# Tracing the interface of a minibinder against MsrA

The target was peptide methionine sulfoxide reductase MsrA: MENIKEIYLAGGCFWGVEKFFKMAPGVIETTVGYANGQTLDTNYQILKMTDHAETVHIKYDSSVISLDKLLTYYFSIIDPTSVDRQGLDVGRQYRTGIYYVDESDLNIIKLKVENEQTKYSKDIQVEIKPLKHYILAEDYHQDYLGKNPTGYCHIDLDSAKKIFYTK

The starting design was a 73-residue minibinder: QPYFDSDDYKTIIDLAKKYKDEVQNGKPVNLELFEVHLPYFKAYIENLPEGSPVRKELEPIYKEQERLFKSLQ

The predicted pose of the binder on its target:
């Protein structure tokens, strides 16, 4: 309970991002949804119109995994310098962002992004914002790649998951 | 929005039909969504070539949507 924390991560198509984080040690629960748009209501068909980001809600056990480590995993699967795209997925709904609920997380996130910037000659484009609102996506989107293992994924999950086994 | 695709035409038409039906039959209307629908629809039309058959089809539908939205204010 006191060790359960949450963060909202936008990193492109939420099917792949959710599957990746479901494999991460210390992640307790994930959902997928739409965050930080122009309206308090939206859905998959209209999210471009309402300017929401595809986002994964992550609940994690902070005694098992730190926010810093979780964000190391996040940065391992995104292009943090791209604007409004990840891989072949183009549009504002695929923008990158770290949306926090706990204000004490902000300084940790800022420091993490500053350190990640040293790896790139181009400016990091990942948004750092409080979560303004989150709309749970339709049920068929939840755990989509668990339900449909051969479905579309913009992440090479076999390669990406190796980060969970390194020390 | 700068990235229109084949699904955007369907979305715009589906929403236009939905809002017209709702207003004409006195059904509840999501005003927040209708309000963002209008500029999105207009942007889609403006991305089409001037004089194209699709643009000619959509312009009167857009004007009707504007009028329907105003009637709810």
């Amino acid at each position: 309970m006191e060790n359960i924390k949450e963060i909202y991560l936008a990193g492109g198509c939420f099917w792949g991002v959710e599957k990746f984080f479901k494999m991460a040690p210390g992640v307790i629960e994930t959902t997928v949804g739409y965050a930080n748009g122009q309206t308090l209501d939206t859905n998959y068909q209209i999210l471009k119109m309402t300017d929401h980001a595809e986002t994964v809600h992550i609940k994690y056990d902070s005694s098992v995994i730190s926010l810093d480590k979780l964000l190391t995993y996040y940065f391992s699967i995104i292009d943090p310098t791209s604007v409004d795209r990840q891989g072949l997925d183009v549009g504002r709904q695929y923008r990158t962002g770290i949306y926090y609920v706990d204000e004490s997380d902000l300084n940790i996130i800022k420091l993490k992004v500053e350190n990640e910037q040293t790896k790139y000659s181009k400016d990091i484009q990942v948004e750092i914002k409080p979560l303004k609102h989150y709309i749970l996506a339709e049920d068929y989107h939840q755990d989509y790649l668990g339900k449909n293992p051969t479905g579309y994924c913009h992440i090479d999950l076999d390669s990406a998951k190796k980060i969970f086994y390194t020390k | 929005q700068p990235y229109f695709d084949s699904d955007d035409y369907k979305t715009i038409i589906d929403l236009a039909k939905k809002y017209k039906d709702e207003v004409q039959n006195g059904k509840p209307v999501n005003l927040e969504l209708f309000e963002v629908h209008l500029p999105y629809f207009k942007a889609y039309i403006e991305n089409l070539p001037e004089g194209s058959p699709v643009r000619k089809e959509l312009e009167p539908i857009y004007k009707e949507q504007e009028r329907l939205f105003k009637s709810l204010q």

The site centred on the target's helical residues Q45, I46, K48 and M49, with loops contributing T39, L40, D41 and V90. The binder met it with an N-terminal loop and its first two helices. All structures and binding effects described here were computed, and none was measured experimentally. Each mutant was made from, and compared with, the current lead, initially the starting design.

## 1. D14→G + H37→R

Binder D14, in helix 1, hydrogen-bonded to target Q45, while H37, in helix 2, lay against target M49. Predicted binding was greatly reduced, and no reliable pose emerged. Glycine may have loosened the helix, or charged arginine may have suited the nonpolar methionine poorly.

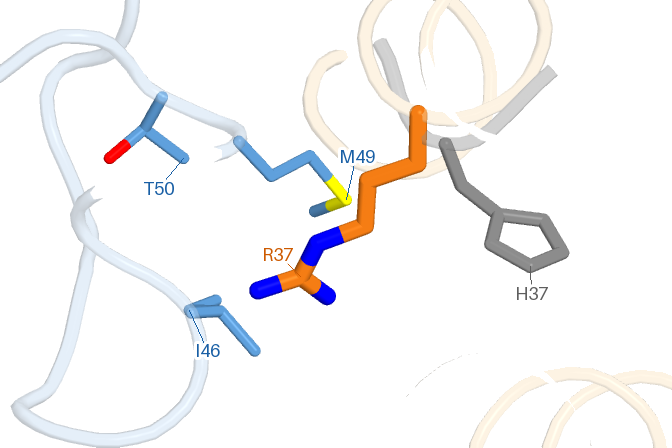
H37→R superimposed on the lead's pose near target I46, M49 and T50, with the old side chain gray, the new one orange and target residues blue. Only one of the repeated predictions is pictured each time, with dashes for its possible hydrogen bonds; the text counts only contacts that most of the models share.

## 2. E32→S + F41→A

In binder helix 2, E32 touched target T39 and hydrogen-bonded to the L40 backbone, whereas F41 had no steady partner. Predicted binding was essentially unchanged, and the lead was kept. S32 only grazed T39 and binder H37 left target M49, but binder D8 gained packing against target K48, perhaps compensating.

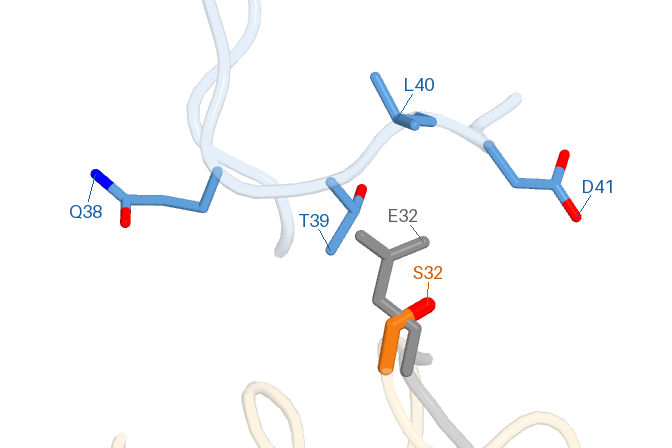
E32→S beside target Q38, T39, L40 and D41.

## 3. Q1→E + V36→H

The binder's terminal Q1 made no lasting contact, while V36, in helix 2, rested against target T39 and M49. The modelled interface deteriorated sharply, leaving the binder's placement uncertain. Histidine may have been too bulky or polar for valine's niche.

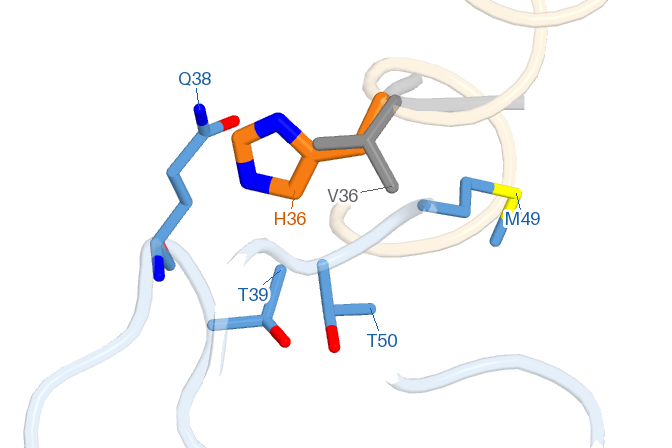
V36→H superimposed on the lead's pose near target Q38, T39, M49 and T50.

## 4. D8→W + L15→Y

In binder helix 1, D8 formed a salt bridge with target K48, and L15 covered target I46 and M49. The pair was predicted to destabilize the complex severely. No dependable pose remained, but the lost charge and crowding by two aromatic rings were both plausible causes.

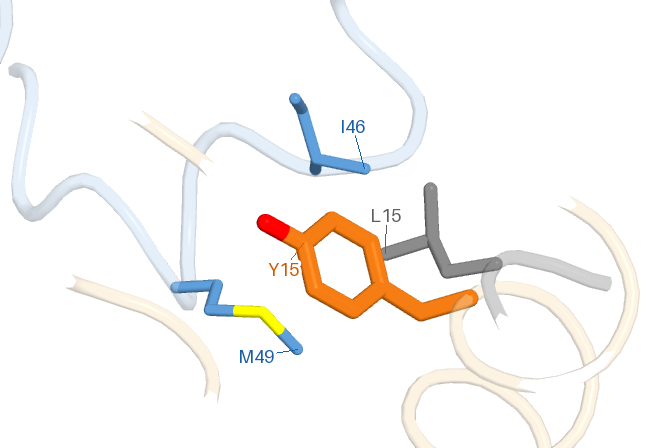
L15→Y beside target I46 and M49.

## 5. N30→H + E32→F

Binder loop residue N30 brushed target D41, and E32 held target T39 and L40. Predicted binding fell steeply. The binder adopted another pose, with H30 against target G26, I28 and V64 and hydrogen-bonded to D61, and F32 against target P25. Phenylalanine's inability to replace glutamate's hydrogen bond may have disfavored the original arrangement.

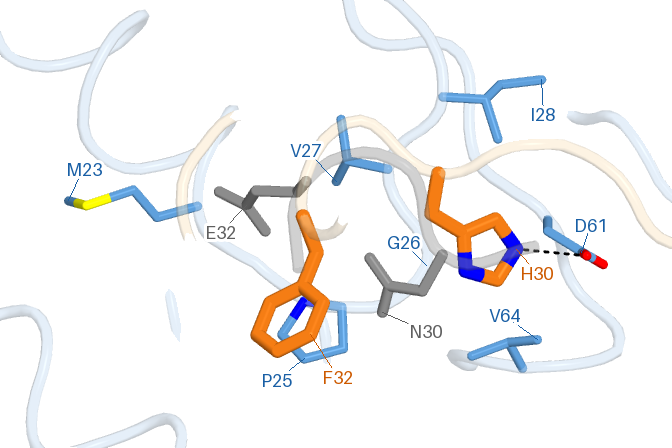
N30→H + E32→F near target P25, G26, I28, D61 and V64, with the lead superimposed on the mutant's pose.

## 6. Q1→K + D5→Y

In the binder's opening loop, Q1 had no regular partner and D5 formed a salt bridge with target K48. Predicted binding was much reduced, with no trustworthy pose. Removing an acid and adding a base probably made the loop less attractive to that lysine.

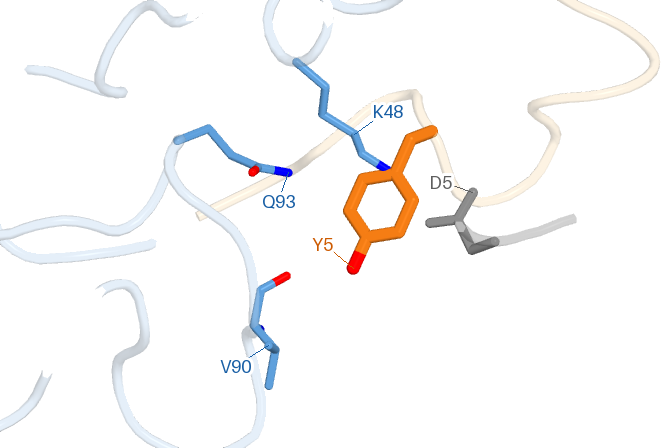
D5→Y superimposed on the lead's pose near target K48, V90 and Q93.

## 7. D14→S + E32→D

Binder D14 and E32 hydrogen-bonded to target Q45 and the L40 backbone, respectively. The modelled interface deteriorated badly, and the binder could not be placed reliably. Both replacements were polar but shorter, so they may have fallen short of their partners.

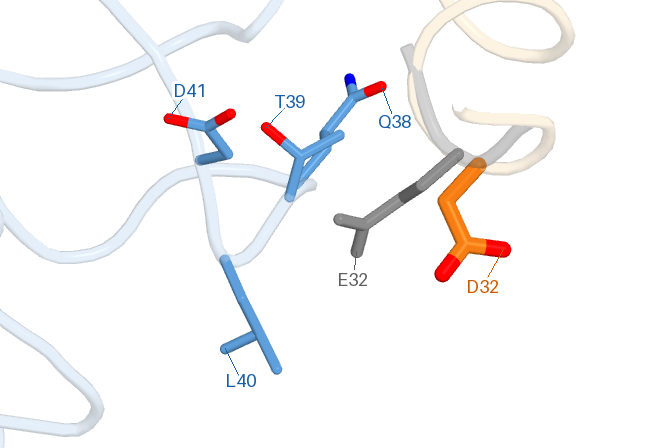
E32→D superimposed on the lead's pose near target Q38, T39, L40 and D41.

## 8. D8→K + H37→Y

Binder D8 paired with target K48, and H37 touched target M49. These substitutions were predicted to destabilize the complex strongly, and no convincing pose was found. Repulsion between the lysines was a likely cause, although tyrosine's bulk could also have contributed.

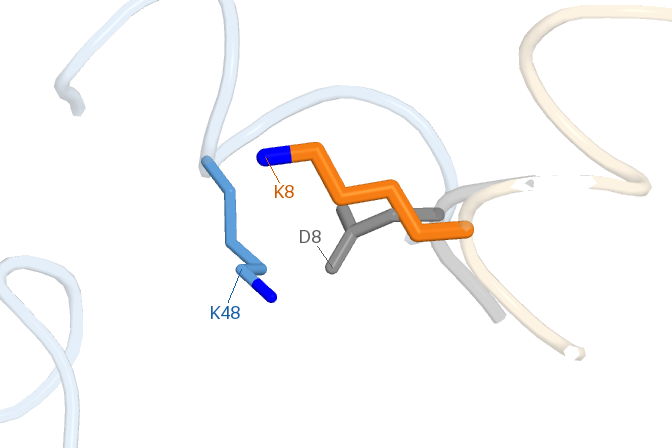
D8→K superimposed on the lead's pose near target K48.

## 9. T11→M + L15→K

In binder helix 1, T11 touched and hydrogen-bonded to target Q45, while L15 met target I46 and M49. Predicted binding was reduced. The pose changed, with M11 leaning on target Q38 and K15 hydrogen-bonding to it. A charged lysine probably fitted poorly on the hydrophobic patch that leucine had covered.

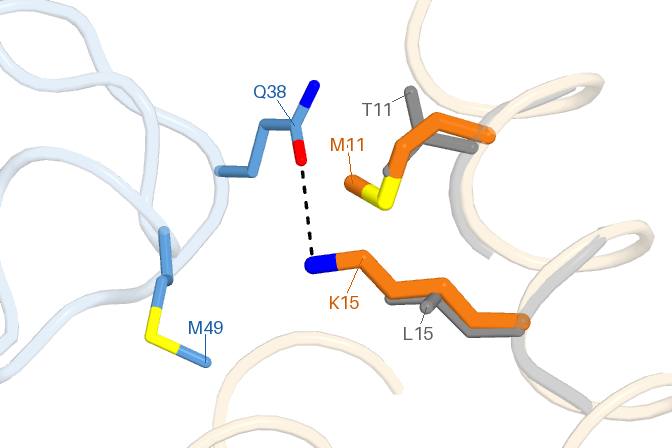
T11→M + L15→K near target Q38 and M49, with the lead superimposed on the mutant's pose.

## 10. D14→E + Q65→N

Binder D14 hydrogen-bonded to target Q45, while Q65, in helix 3, had no stable target contact. Predicted binding stayed about the same, so the starting design remained the lead. E14 kept the bond and N65 found no partner, suggesting that the longer acid was simply tolerated.

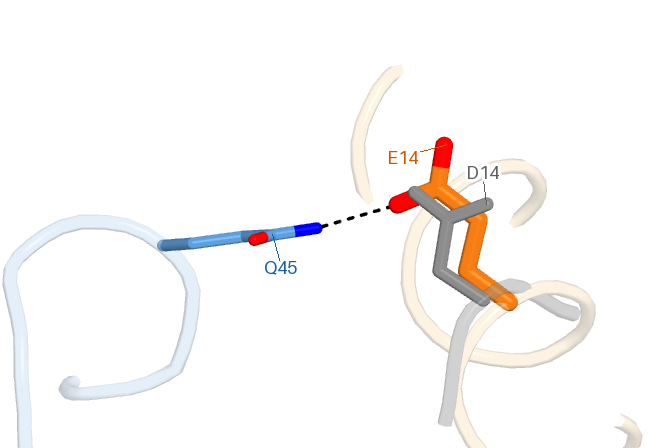
D14→E beside target Q45.

## 11. V36→A + H37→M

Both of these binder residues touched target M49, and V36 also met target T39. The modelled interface improved, making this mutant the current lead. A36 only skimmed target T39, M49 and T50, while M37 packed against M49.

Elsewhere, binder Y3 reached target D84, and binder E32 and Y40 gained hydrogen bonds to the target's D41 backbone and K48, respectively, although binder L33 left T39. A small residue beside a flexible, nonpolar one may have let helix 2 settle better, but neither substitution was tested alone.

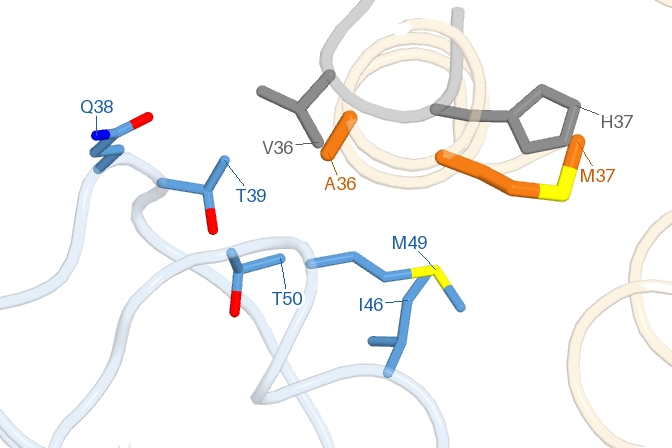
V36→A + H37→M beside target Q38, T39, I46, M49 and T50.

## 12. D5→T + E32→S

Binder D5 paired with target K48, while E32 now touched target T39 and L40 and bonded to the L40 and D41 backbone. Predicted binding dropped sharply, leaving no credible pose. Since S32 had been tolerated in mutant 2, the lost salt bridge was the likelier cause, though the background differed.

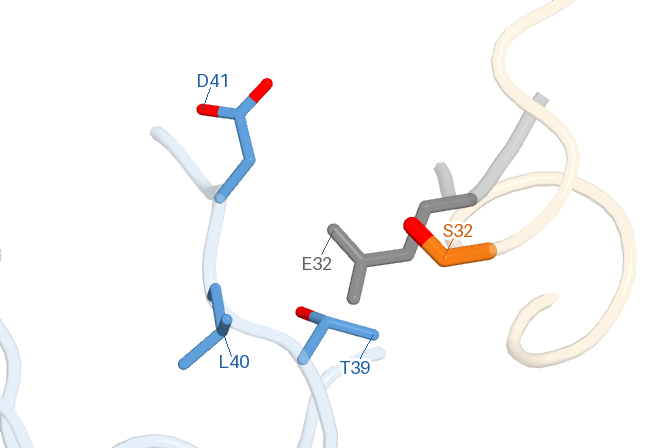
E32→S beside target T39, L40 and D41.

## 13. E32→S + Y40→F

Binder E32 held the target's T39–D41 loop, and Y40, in helix 2, lay against target K48 and M49 while hydrogen-bonding to K48. The change was predicted to destabilize the complex. S32 still touched T39 and F40 kept its packing, but both lost their hydrogen bonds. That apparently outweighed new contacts from binder T11 to target M49 and binder L33 to target T39.

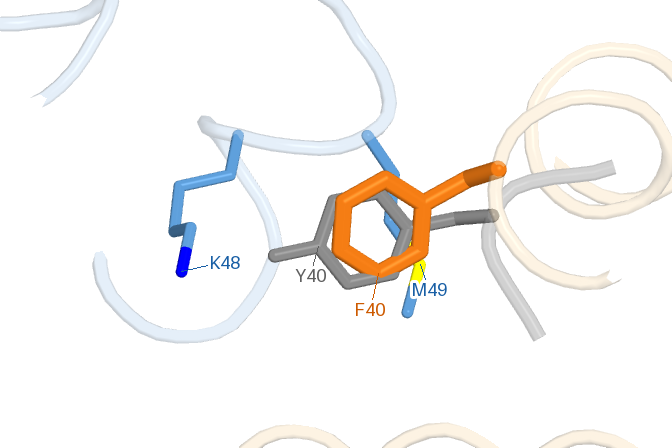
Y40→F beside target K48 and M49.

## 14. P2→F + K18→Q

Neither P2, in the binder's opening loop, nor K18, in helix 1, contacted the target consistently. Predicted binding was improved, and both substitutions were carried forward. F2 brushed target K48 and Q18 brushed target Q45, too faintly to explain the gain. Altered loop flexibility or reduced positive charge may have helped.

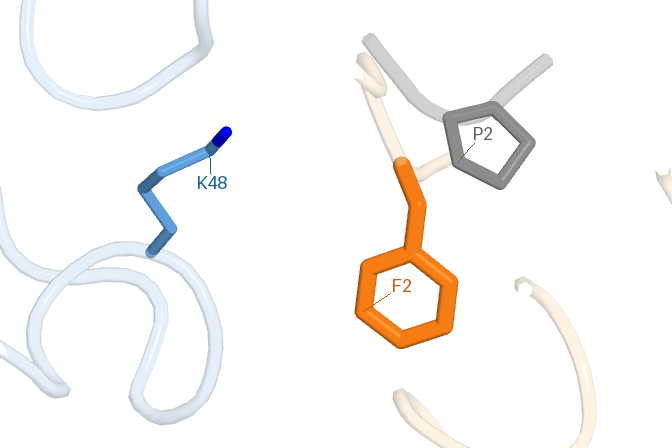
P2→F beside target K48.

## 15. Q1→D + Y3→E

Binder Q1 grazed target R92. Binder Y3 nestled against target D84, V90, G91 and R92, hydrogen-bonding to D84 and making a backbone hydrogen bond with K48. The modelled interface deteriorated greatly. D1 had no steady partner, and E3 sat near the negative D84, probably exchanging broad aromatic packing for repulsion.

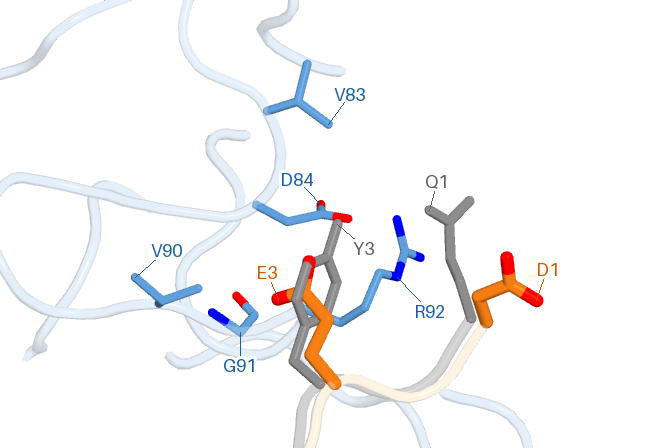
Q1→D + Y3→E beside target V83, D84, V90, G91 and R92.

## 16. F2→Y + A36→M

Binder F2 lightly touched target K48, as A36 did target T39, M49 and T50. This pair reduced predicted binding. Y2 remained peripheral, while M36 pressed against target Q38 and M49. Binder D8, T11 and D14 gained contacts, but L15 lost target Q45 and Y40 lost its hold on target K48. Bulk at position 36 may have shifted the binder, consistent with mutant 3.

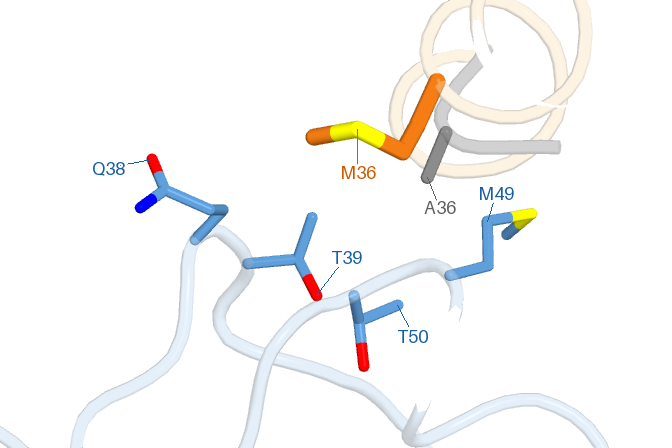
A36→M beside target Q38, T39, M49 and T50.

## 17. S6→E + F41→A

Binder S6, in the opening loop, and F41, in helix 2, both lacked persistent target contacts. The substitutions were predicted to stabilize the complex, and this mutant became the current lead. Neither new residue engaged the target steadily, so contacts did not explain the result. Longer-range electrostatics or changed packing within the binder were possibilities.

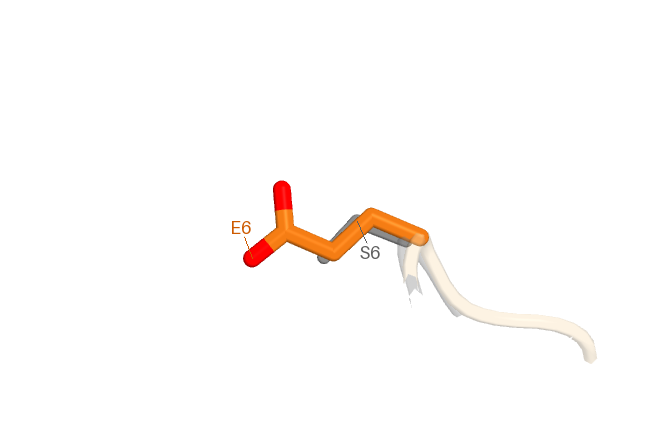
S6→E, with no target residue near enough to be drawn.

## 18. Y19→F + E32→G

Binder Y19, in helix 1, grazed target I46, while E32 touched target T39 and L40 and bonded to the L40 backbone. Predicted binding was severely reduced. F19 had no steady contact and G32 scarcely reached T39. Binder L15 also lost target Q45 and I46, and binder N30 lost its hydrogen bond to target D41. Glycine may have both removed an anchor and weakened helix 2.

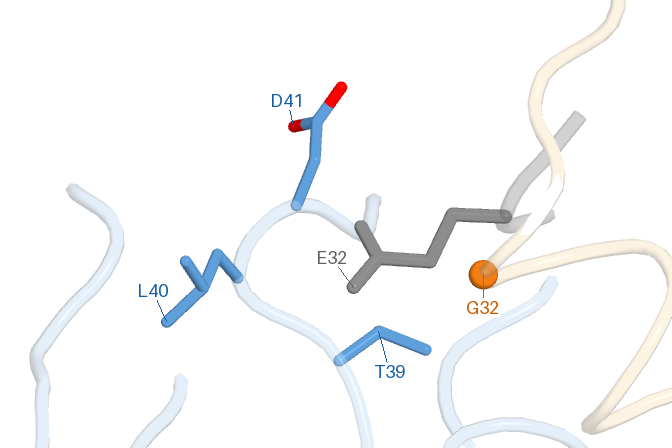
E32→G beside target T39, L40 and D41.

## The final design and what the predictions favor

Mutant 17 was the best overall, carrying P2→F + S6→E + K18→Q + V36→A + H37→M + F41→A, and its predicted binding was greatly improved over the start.

Final sequence: QFYFDEDDYKTIIDLAKQYKDEVQNGKPVNLELFEAMLPYAKAYIENLPEGSPVRKELEPIYKEQERLFKSLQ

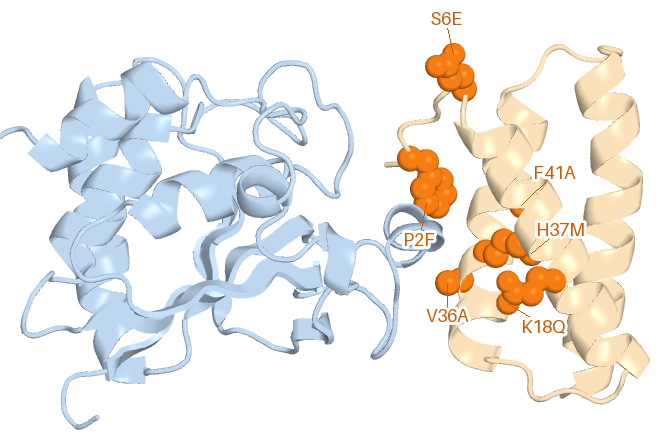
The final complex, with the target pale blue, the binder pale orange and side chains that differ from the start as orange spheres.

Because substitutions came in pairs, preferences at single positions remain inferences. The predictions favor surrounding target K48 with acids at binder positions 5 and 8 and a hydrogen-bonding tyrosine at 40. They favor nonpolar binder residues L15, L33 and M37 over the target's I46 and M49 patch, supported by T11, with a small side chain at 36. On the flanks, binder Y3 supplies an aromatic ring for target D84 and V90–R92, while binder N30 and E32 supply hydrogen bonds to target D41 and the L40 backbone.

The predictions argue against removing the acids near target K48, placing charge at binder positions 3, 15 or 37, or enlarging position 36. Glutamate remains the safest choice at 32, where a replacement was tolerated in only one pairing.